Interviewer: The target is a bacterial DUF892 family protein: MELQDHLHATLKGMMEAINTGATESLVAQIKKIDEIGEALGTEAPPMLRHYLEKRSYAKALDFLEGRDETAAPNC

The starting antibody Fv, with its heavy chain (HC) and light chain (LC) each numbered sequentially, is: VH: QVELVQSGAEVKKPGESLKISCKGSGYTLTKDSIGWVRQAPGKGLEWMGEIFPKSSDTEYSPSFQGQVTISADKSISTAYLQWSSLKASDTAMYYCAREDDDIYALDYWGQGTLVTVSS VL: DIALTQPASVSGSPGQSITISCTGTSSHPGQWALVSWYQQHPGKAPKLMIYEASKRPSGVSNRFSGSKSGNTASLTISGLQAEDEADYYCSSPDLIREIFVFGGGTKLTVL

Predicted complex (target, then binder):
């Protein structure tokens, strides 16, 4: 599985779990997202890197699903 | 050591503008955000919003969106909270605090700035 | 919207243990792993006592402990001392809205 696809699935699973209250593994899910984000490094699109560095997980998911039209980050 | 030093107490009248400051020292403003917290007299803590100094991105609590402006000048390690037109209901203690993005908590707090708005 | 409900007050005698609860709404129940607790003495800035539900920052007494179960987080103070008399706040992020929320606060009185 490509790292970006793995990130997308993990983010989607985490956000769904938050919405349904099934979040016994939330800290572990966050750590996994952070690890995948670091493994992607500069291969990730600039806006995705920006969202992951800020821990803006909802925006990162929106980006991966094509819903984010925000301008390029300043960082 | 990490230290946040806020500007001094203010006594203002309704309709006046105000900008208060929070100067950080002992660390580099890179990934961490600076948050602002209100405490009305005898009341609890209310998170108002935050700024990420590196990107200048801000986030506001829905209760404060459009009511205040949060800004920063990273060249002097300073964050600001600003009102264009004060109301008597803005009378409160205002704290700045560092939000550590590794622990999702406010680990260092400024001493507070008392703002009194009265006729 | 996340709302964090705390009892308005709790009391205990020196040497006892007390527990302060922080209960969230069902709207965002799963963020309790990230609850933090703050102590505030009169006229002073709040001080971080617990983060990630149960972790203590350096310099915080091990008399303070945190736990969670379901949508309720708890702060426990053992061996209660006069200086523990203060207001205590829980806080949690809302990871969807990217904001923080504080509980209403609990006044601890040491009898």
């Amino acid at each position: 599985m490509e790292l970006q696809d793995h990130l997308h699935a993990t983010l989607k699973g985490m956000m769904e779990a938050i919405n349904t209250g099934a979040t016994e593994s939330l800290v572990a899910q966050i750590k996994k997202i952070d690890e995948i984000g670091e493994a992607l490094g500069t291969e990730a699109p600039p806006m995705l890197r920006h969202y992951l560095e800020k821990r803006s997980y909802a925006k990162a998911l929106d980006f991966l699903e094509g819903r984010d039209e925000t301008a390029a980050p300043n960082c | 050591q990490v230290e946040l030093v806020q500007s001094g107490a203010e006594v203002k009248k309704p309709g006046e503008s105000l900008k208060i400051s929070c100067k950080g020292s002992g660390y580099t403003l890179t990934k961490d955000s600076i948050g602002w917290v209100r405490q009305a007299p005898g009341k609890g803590l209310e998170w108002m919003g935050e700024i990420f100094p590196k990107s200048s991105d801000t986030e506001y609590s829905p209760s404060f969106q459009g009511q205040v402006t949060i800004s920063a000048d990273k060249s002097i390690s300073t964050a600001y909270l600003q009102w264009s037109s004060l109301k008597a209901s803005d009378t409160a203690m205002y704290y700045c605090a560092r939000e550590d993005d590794d622990i999702y908590a406010l680990d260092y707090w400024g001493q507070g700035t008392l703002v009194t708005v009265s006729s | 919207d996340i709302a964090l409900t705390q009892p308005a007050s709790v009391s205990g005698s020196p040497g006892q243990s007390i527990t302060i609860s922080c209960t969230g709404t069902s709207s965002h129940p799963g963020q309790w792993a990230l609850v933090s607790w703050y102590q505030q003495h009169p006229g002073k800035a709040p001080k971080l006592m617990i983060y990630e539900a149960s972790k203590r920052p350096s310099g915080v007494s091990n008399r303070f402990s945190g736990s969670k179960s379901g949508n309720t987080a708890s702060l426990t103070i053992s061996g209660l001392q006069a200086e523990d008399e203060a207001d205590y706040y829980c806080s949690s992020p809302d990871l969807i809205r990217e904001i923080f929320v504080f509980g209403g606060g609990t006044k601890l009185t040491v009898l």

All structures and outcomes here are computed predictions, with no experiment behind them.

What does HC K54→H do?

Designer: It is predicted to be neutral, so the starting design remains the running best. This CDR-H2 lysine only grazes target E53, and histidine finds no lasting partner. Nearby, HC E59 loses its salt bridge to target K59, at no evident cost.

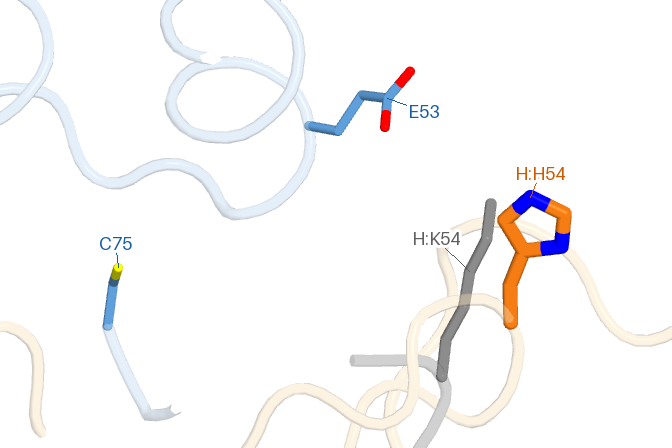
HC K54→H beside target E53 and C75, with the old side chain gray, the new one orange and target residues blue. Only one of the repeated predictions is pictured each time, with dashes for its possible hydrogen bonds; the text follows the consensus of the predictions, so the two can differ.

Interviewer: What about HC D101→L + LC E98→D?

Designer: The pair is expected to help, and becomes the running best. In CDR-H3, the aspartate hydrogen-bonds to target R55 through the backbone, whereas leucine rests against that arginine, perhaps using its hydrocarbon stem. In CDR-L3, the shorter acid keeps the hydrogen bond to target S56 but gives up the salt bridge to target K59. LC L95 also loses touch with target L26. Neither replacement can be credited alone.

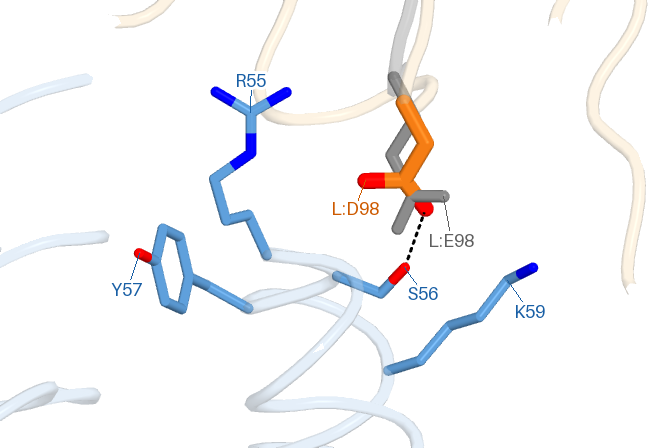
LC E98→D with target R55, S56, Y57 and K59.

Interviewer: And HC Y104→F?

Designer: Predicted binding is stronger, and the replacement is carried forward. Either ring at this CDR-H3 position lies against target I30 and R55, but phenylalanine lacks the hydroxyl that bonds to target Y57. That bond may not repay the cost of taking the hydroxyl out of water.

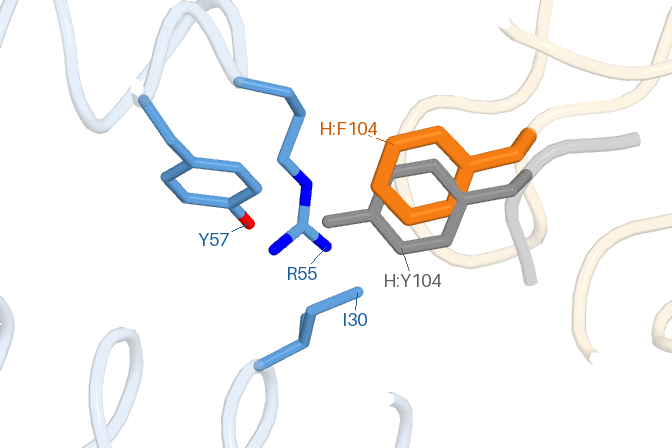
HC Y104→F among target I30, R55 and Y57.

Interviewer: How does HC D57→V fare?

Designer: It is computed to be strongly unfavorable. The CDR-H2 aspartate hydrogen-bonds to target H50 and forms a salt bridge with target K54. Valine still touches both but supplies neither polar interaction, and its branch close to the backbone may fit poorly against this helix.

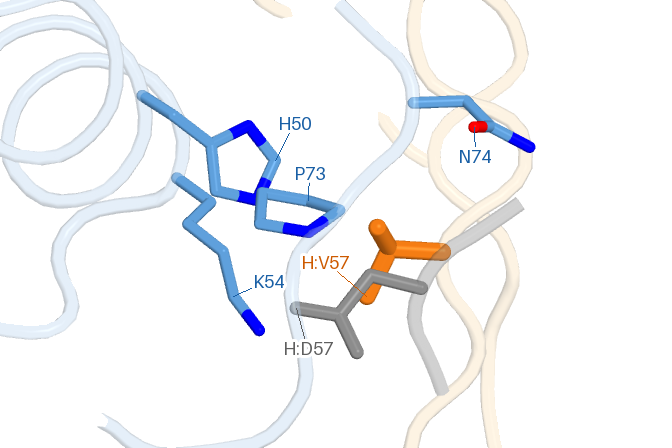
HC D57→V near target H50, K54, P73 and N74.

Interviewer: What happens with LC L95→V + LC I96→F?

Designer: That variant is far inferior by the score. Both original CDR-L3 residues lean on target I18. Valine only skims the surface, while phenylalanine reaches target M15 as well as I18. CDR-L1 gains hydrogen bonds to target I18 and N19 and a contact with target L26, evidently without compensating. Lost bulk at LC 95 is a plausible cause, though the new ring could share the blame.

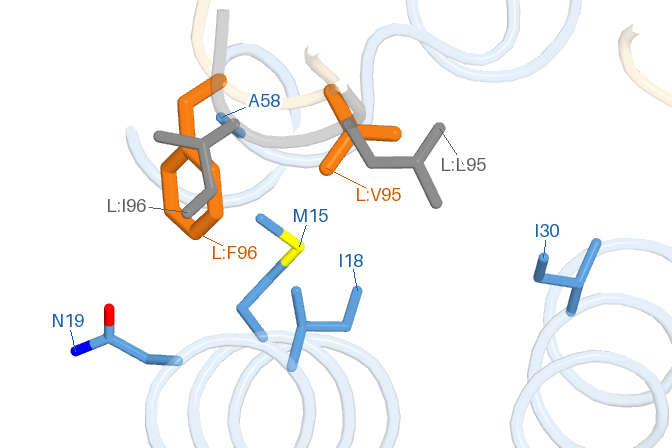
LC L95→V + LC I96→F with target M15, I18, N19, I30 and A58.

Interviewer: And HC D57→N + LC L95→F?

Designer: Predicted binding is much weaker. Asparagine keeps the hydrogen bond to target H50 and meets target N74, but cannot form a salt bridge with target K54. The bridge from HC K54 to target E53 goes too. Phenylalanine extends beyond target I18 to M14 and Y57, so the lost charge pairs may outweigh the added packing, although the pair does not separate these effects.

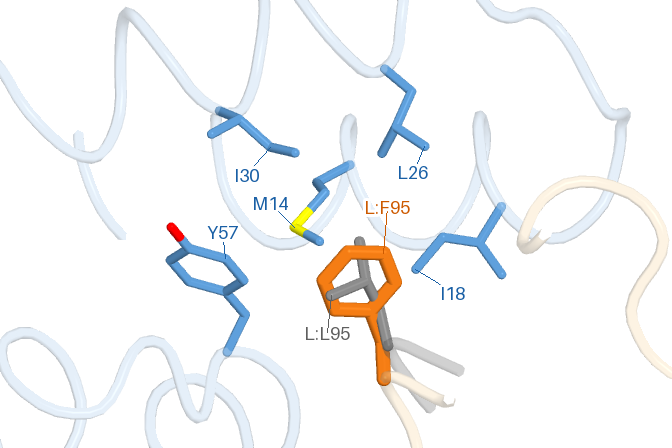
LC L95→F amid target M14, I18, L26, I30 and Y57.

Interviewer: What does HC D57→T give?

Designer: It is expected to hurt. Threonine touches target H50 without the hydrogen bond, and the link to target K54 disappears. Like valine, it branches near the backbone, and its hydroxyl seems a poor substitute for the carboxylate. Elsewhere, LC K55 comes near target K31, a like charge.

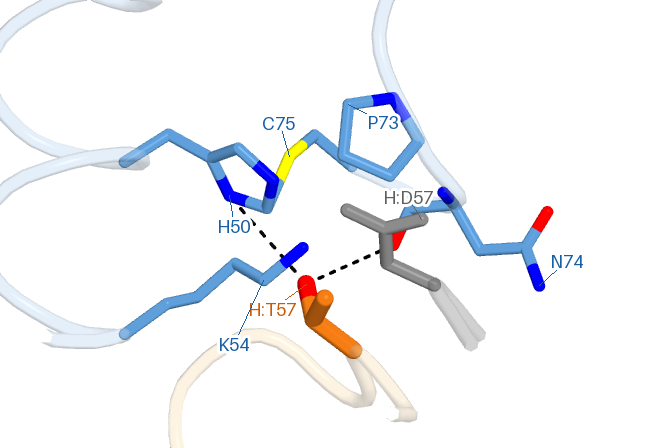
HC D57→T alongside target H50, K54 and N74.

Interviewer: How about HC D102→F + LC L95→H?

Designer: This is predicted to be severely deleterious. It removes the CDR-H3 acid that pairs with target R55 and puts a more polar residue where leucine meets target I18. Either could matter, but the antibody cannot be placed reliably on the target, so the new contacts are unknown.

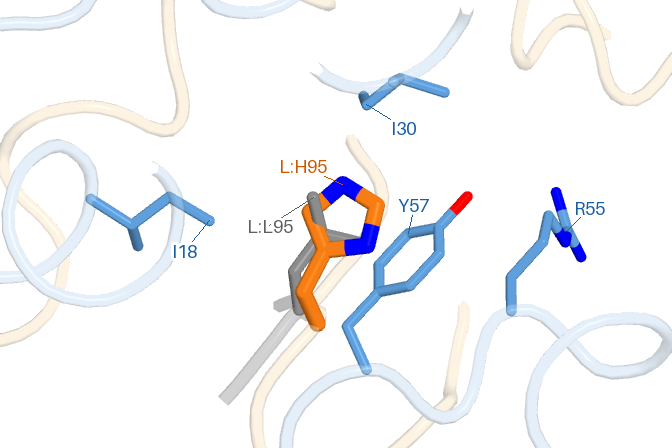
LC L95→H with target I18, I30, R55 and Y57.

Interviewer: And HC F52→L + LC L95→G?

Designer: Together they are expected to hurt badly. The CDR-H2 ring that lies against target K54 is gone, as is the side chain that meets target I18, and glycine may loosen CDR-L3. The modelled arrangement is too uncertain to support more than that inference.

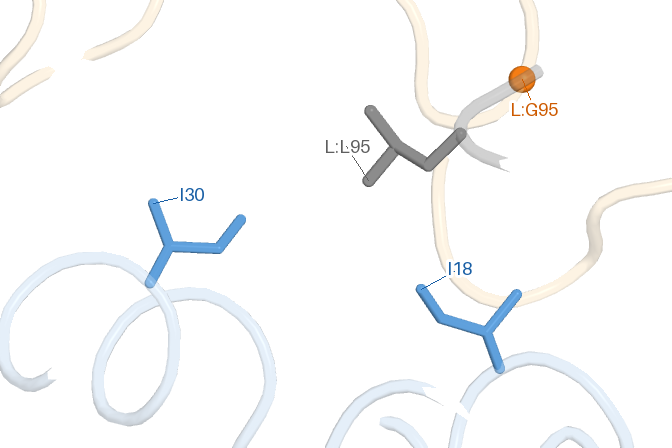
LC L95→G near target I18 and I30.

Interviewer: What comes of HC L29→F + LC P29→I + LC L95→F?

Designer: This variant is superior by the score and becomes the running best. Where leucine at LC 95 meets target I18, phenylalanine spans target M14, I18, L26, I30 and Y57, a largely nonpolar patch suited to a broad ring. LC I29 in CDR-L1 brushes target I18 and G21, where proline has no stable contact. HC 29 in CDR-H1 stays out of the interface, while HC F52, L101 and F104 add contacts. The LC 95 ring is the likeliest contributor, but it is not isolated here.

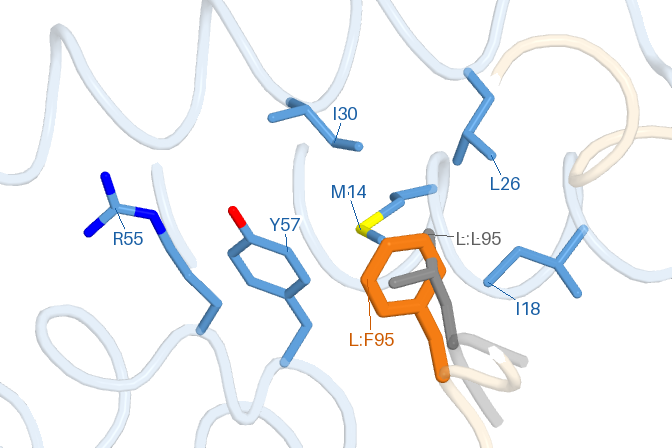
LC L95→F with target M14, I18, L26, I30, R55 and Y57.

Interviewer: What about LC W32→L?

Designer: It is computed to be favorable, and is kept. Neither residue at this CDR-L1 position holds a contact with the target. LC E52 gains one with target V27, and LC F95 loses target M14, but these shifts do not clearly explain the result.

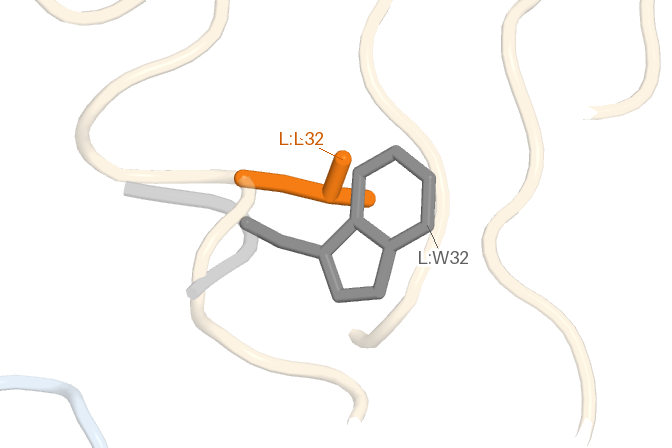
LC W32→L, with no target residue close enough to be drawn.

Interviewer: And LC F95→V?

Designer: Predicted binding is weaker. Valine retains target I18 but falls short of target I30 and Y57. As a lone replacement, it supports the idea that the ring's reach across this patch matters.

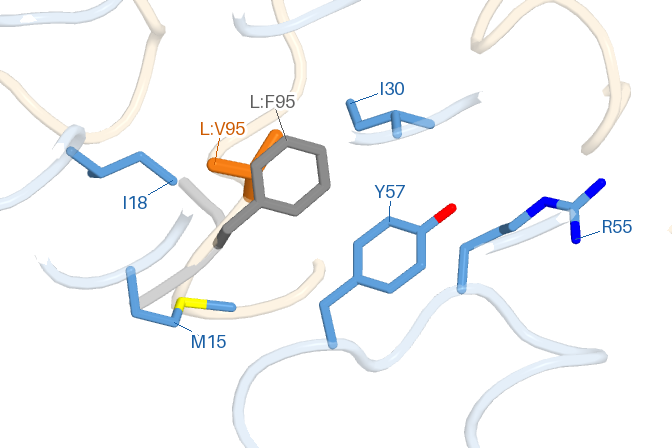
LC F95→V among target M15, I18, I30, R55 and Y57.

Interviewer: How does LC Q31→R do?

Designer: It is inferior by the score. The CDR-L1 glutamine nestles against target I18. Arginine instead hydrogen-bonds to that residue's backbone and makes a backbone hydrogen bond to target T23. Meanwhile, HC E59 and LC D98 lose their salt bridges to target K54, and LC A33 leaves target L26. The new bonds may come at the expense of the wider fit.

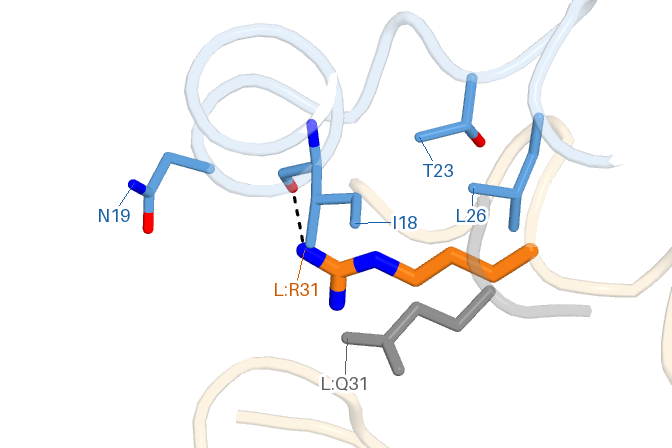
LC Q31→R beside target I18, N19, T23 and L26.

Interviewer: What does HC F52→L do by itself?

Designer: It is predicted to be deleterious. Phenylalanine covers target E53 and K54, while leucine reaches only the lysine. That lysine gains a salt bridge with HC D57 and loses the one with LC D98. A flat ring probably covers the stems of these long side chains better.

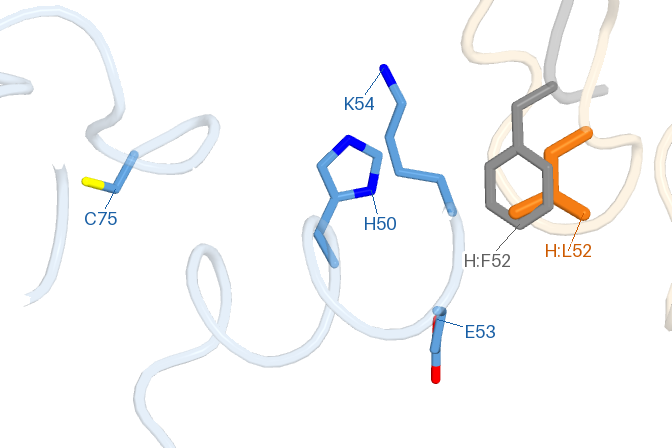
HC F52→L with target H50, E53, K54 and C75.

Interviewer: And HC S56→Y?

Designer: Predicted binding is about the same, so serine stays. It has no regular partner on the target, and tyrosine merely brushes target N74 from this edge of CDR-H2. The contacts of LC A33 with target L26 and LC D98 with target K54 lapse, suggesting that neither is essential.

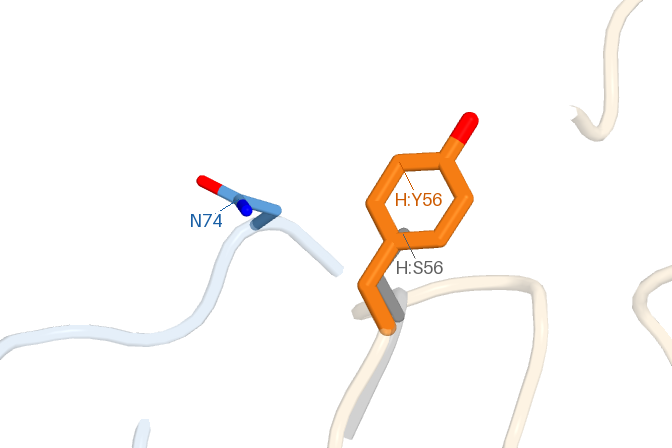
HC S56→Y next to target N74.

Interviewer: What about HC D57→L?

Designer: It is computed to be neutral, and the running best keeps aspartate. Leucine gives up the hydrogen bond to target H50 and settles against target M47, Y51 and K54. Among other shifts, HC E50 gains a salt bridge to target K54, while HC D102 loses its bridge to target R55. So the acid is dispensable in this background, perhaps because leucine reaches nonpolar surface that valine, threonine and asparagine do not engage.

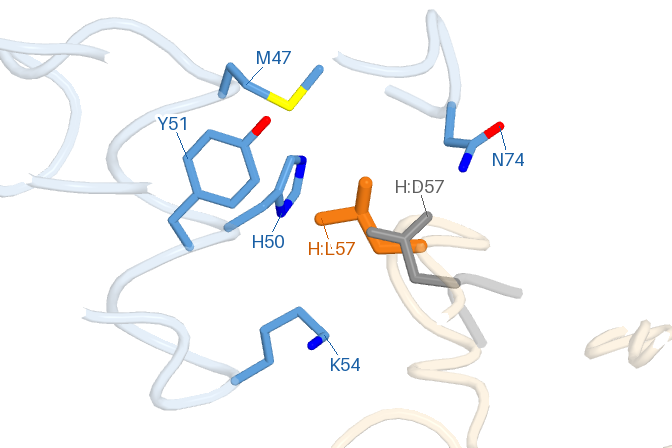
HC D57→L among target M47, H50, Y51, K54 and N74.

Interviewer: And LC L34→P?

Designer: It is computed to be highly unfavorable. The CDR-L1 leucine sits against target L26, and proline loses that contact. LC E52 also parts from target V27. Although LC F95 picks up target L26, proline restricts the backbone and lacks an amide hydrogen, so it may distort the loop.

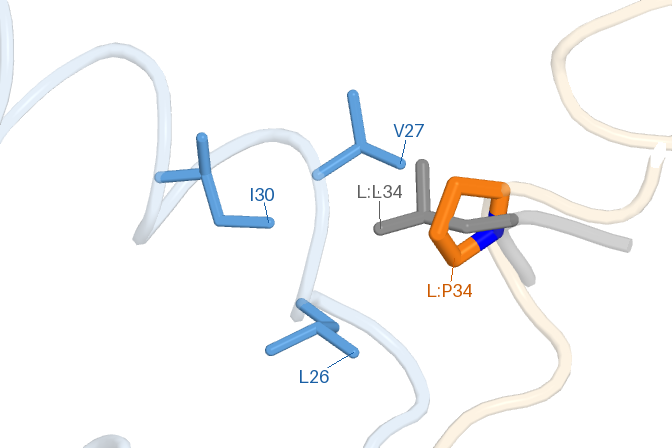
LC L34→P near target L26, V27 and I30.

Interviewer: Which design comes out best overall?

Designer: The one carrying HC L29→F + HC D101→L + HC Y104→F + LC P29→I + LC W32→L + LC L95→F + LC E98→D. Its predicted binding is far stronger than the start's, and its interface is modelled with confidence.

Its sequence is: VH: QVELVQSGAEVKKPGESLKISCKGSGYTFTKDSIGWVRQAPGKGLEWMGEIFPKSSDTEYSPSFQGQVTISADKSISTAYLQWSSLKASDTAMYYCAREDLDIFALDYWGQGTLVTVSS VL: DIALTQPASVSGSPGQSITISCTGTSSHIGQLALVSWYQQHPGKAPKLMIYEASKRPSGVSNRFSGSKSGNTASLTISGLQAEDEADYYCSSPDFIRDIFVFGGGTKLTVL

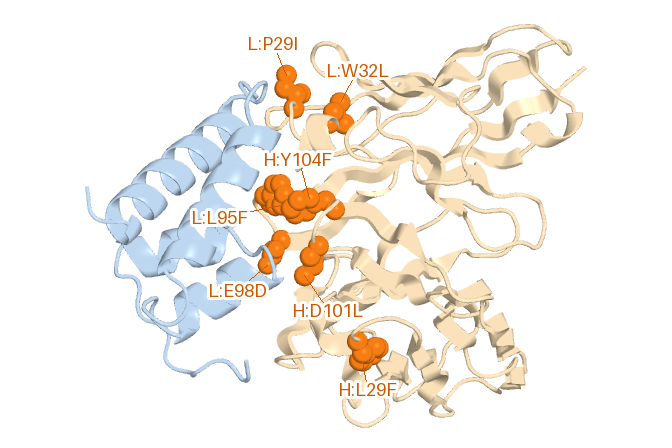
The whole final complex, with the target pale blue, the binder pale orange and side chains that differ from the start as orange spheres.

Interviewer: What does this target want from a binder?

Designer: The predictions favor nonpolar cover for the helical patch around target I18, L26, I30 and Y57. That means phenylalanine at LC 95 and HC 104 and leucine at LC 34, with LC Q31 and I96 against target I18. They also prefer leucine to tryptophan at LC 32, for unclear reasons.

Around target H50 through K59, they favor packing combined with polar partners. HC F52 lies over target E53 and K54, and HC L101 over target K54 and R55. Acids at HC 59, HC 102 and LC 98 meet the positive charges, though their separate worth is untested. HC 57 suits aspartate, which bonds to target H50, and tolerates leucine.

The predictions argue against valine or threonine at HC 57, smaller side chains at LC 95 or HC 52, arginine at LC 31 and proline at LC 34. An extra hydrogen bond is no guarantee of stronger predicted binding, so each replacement is best judged across the whole interface.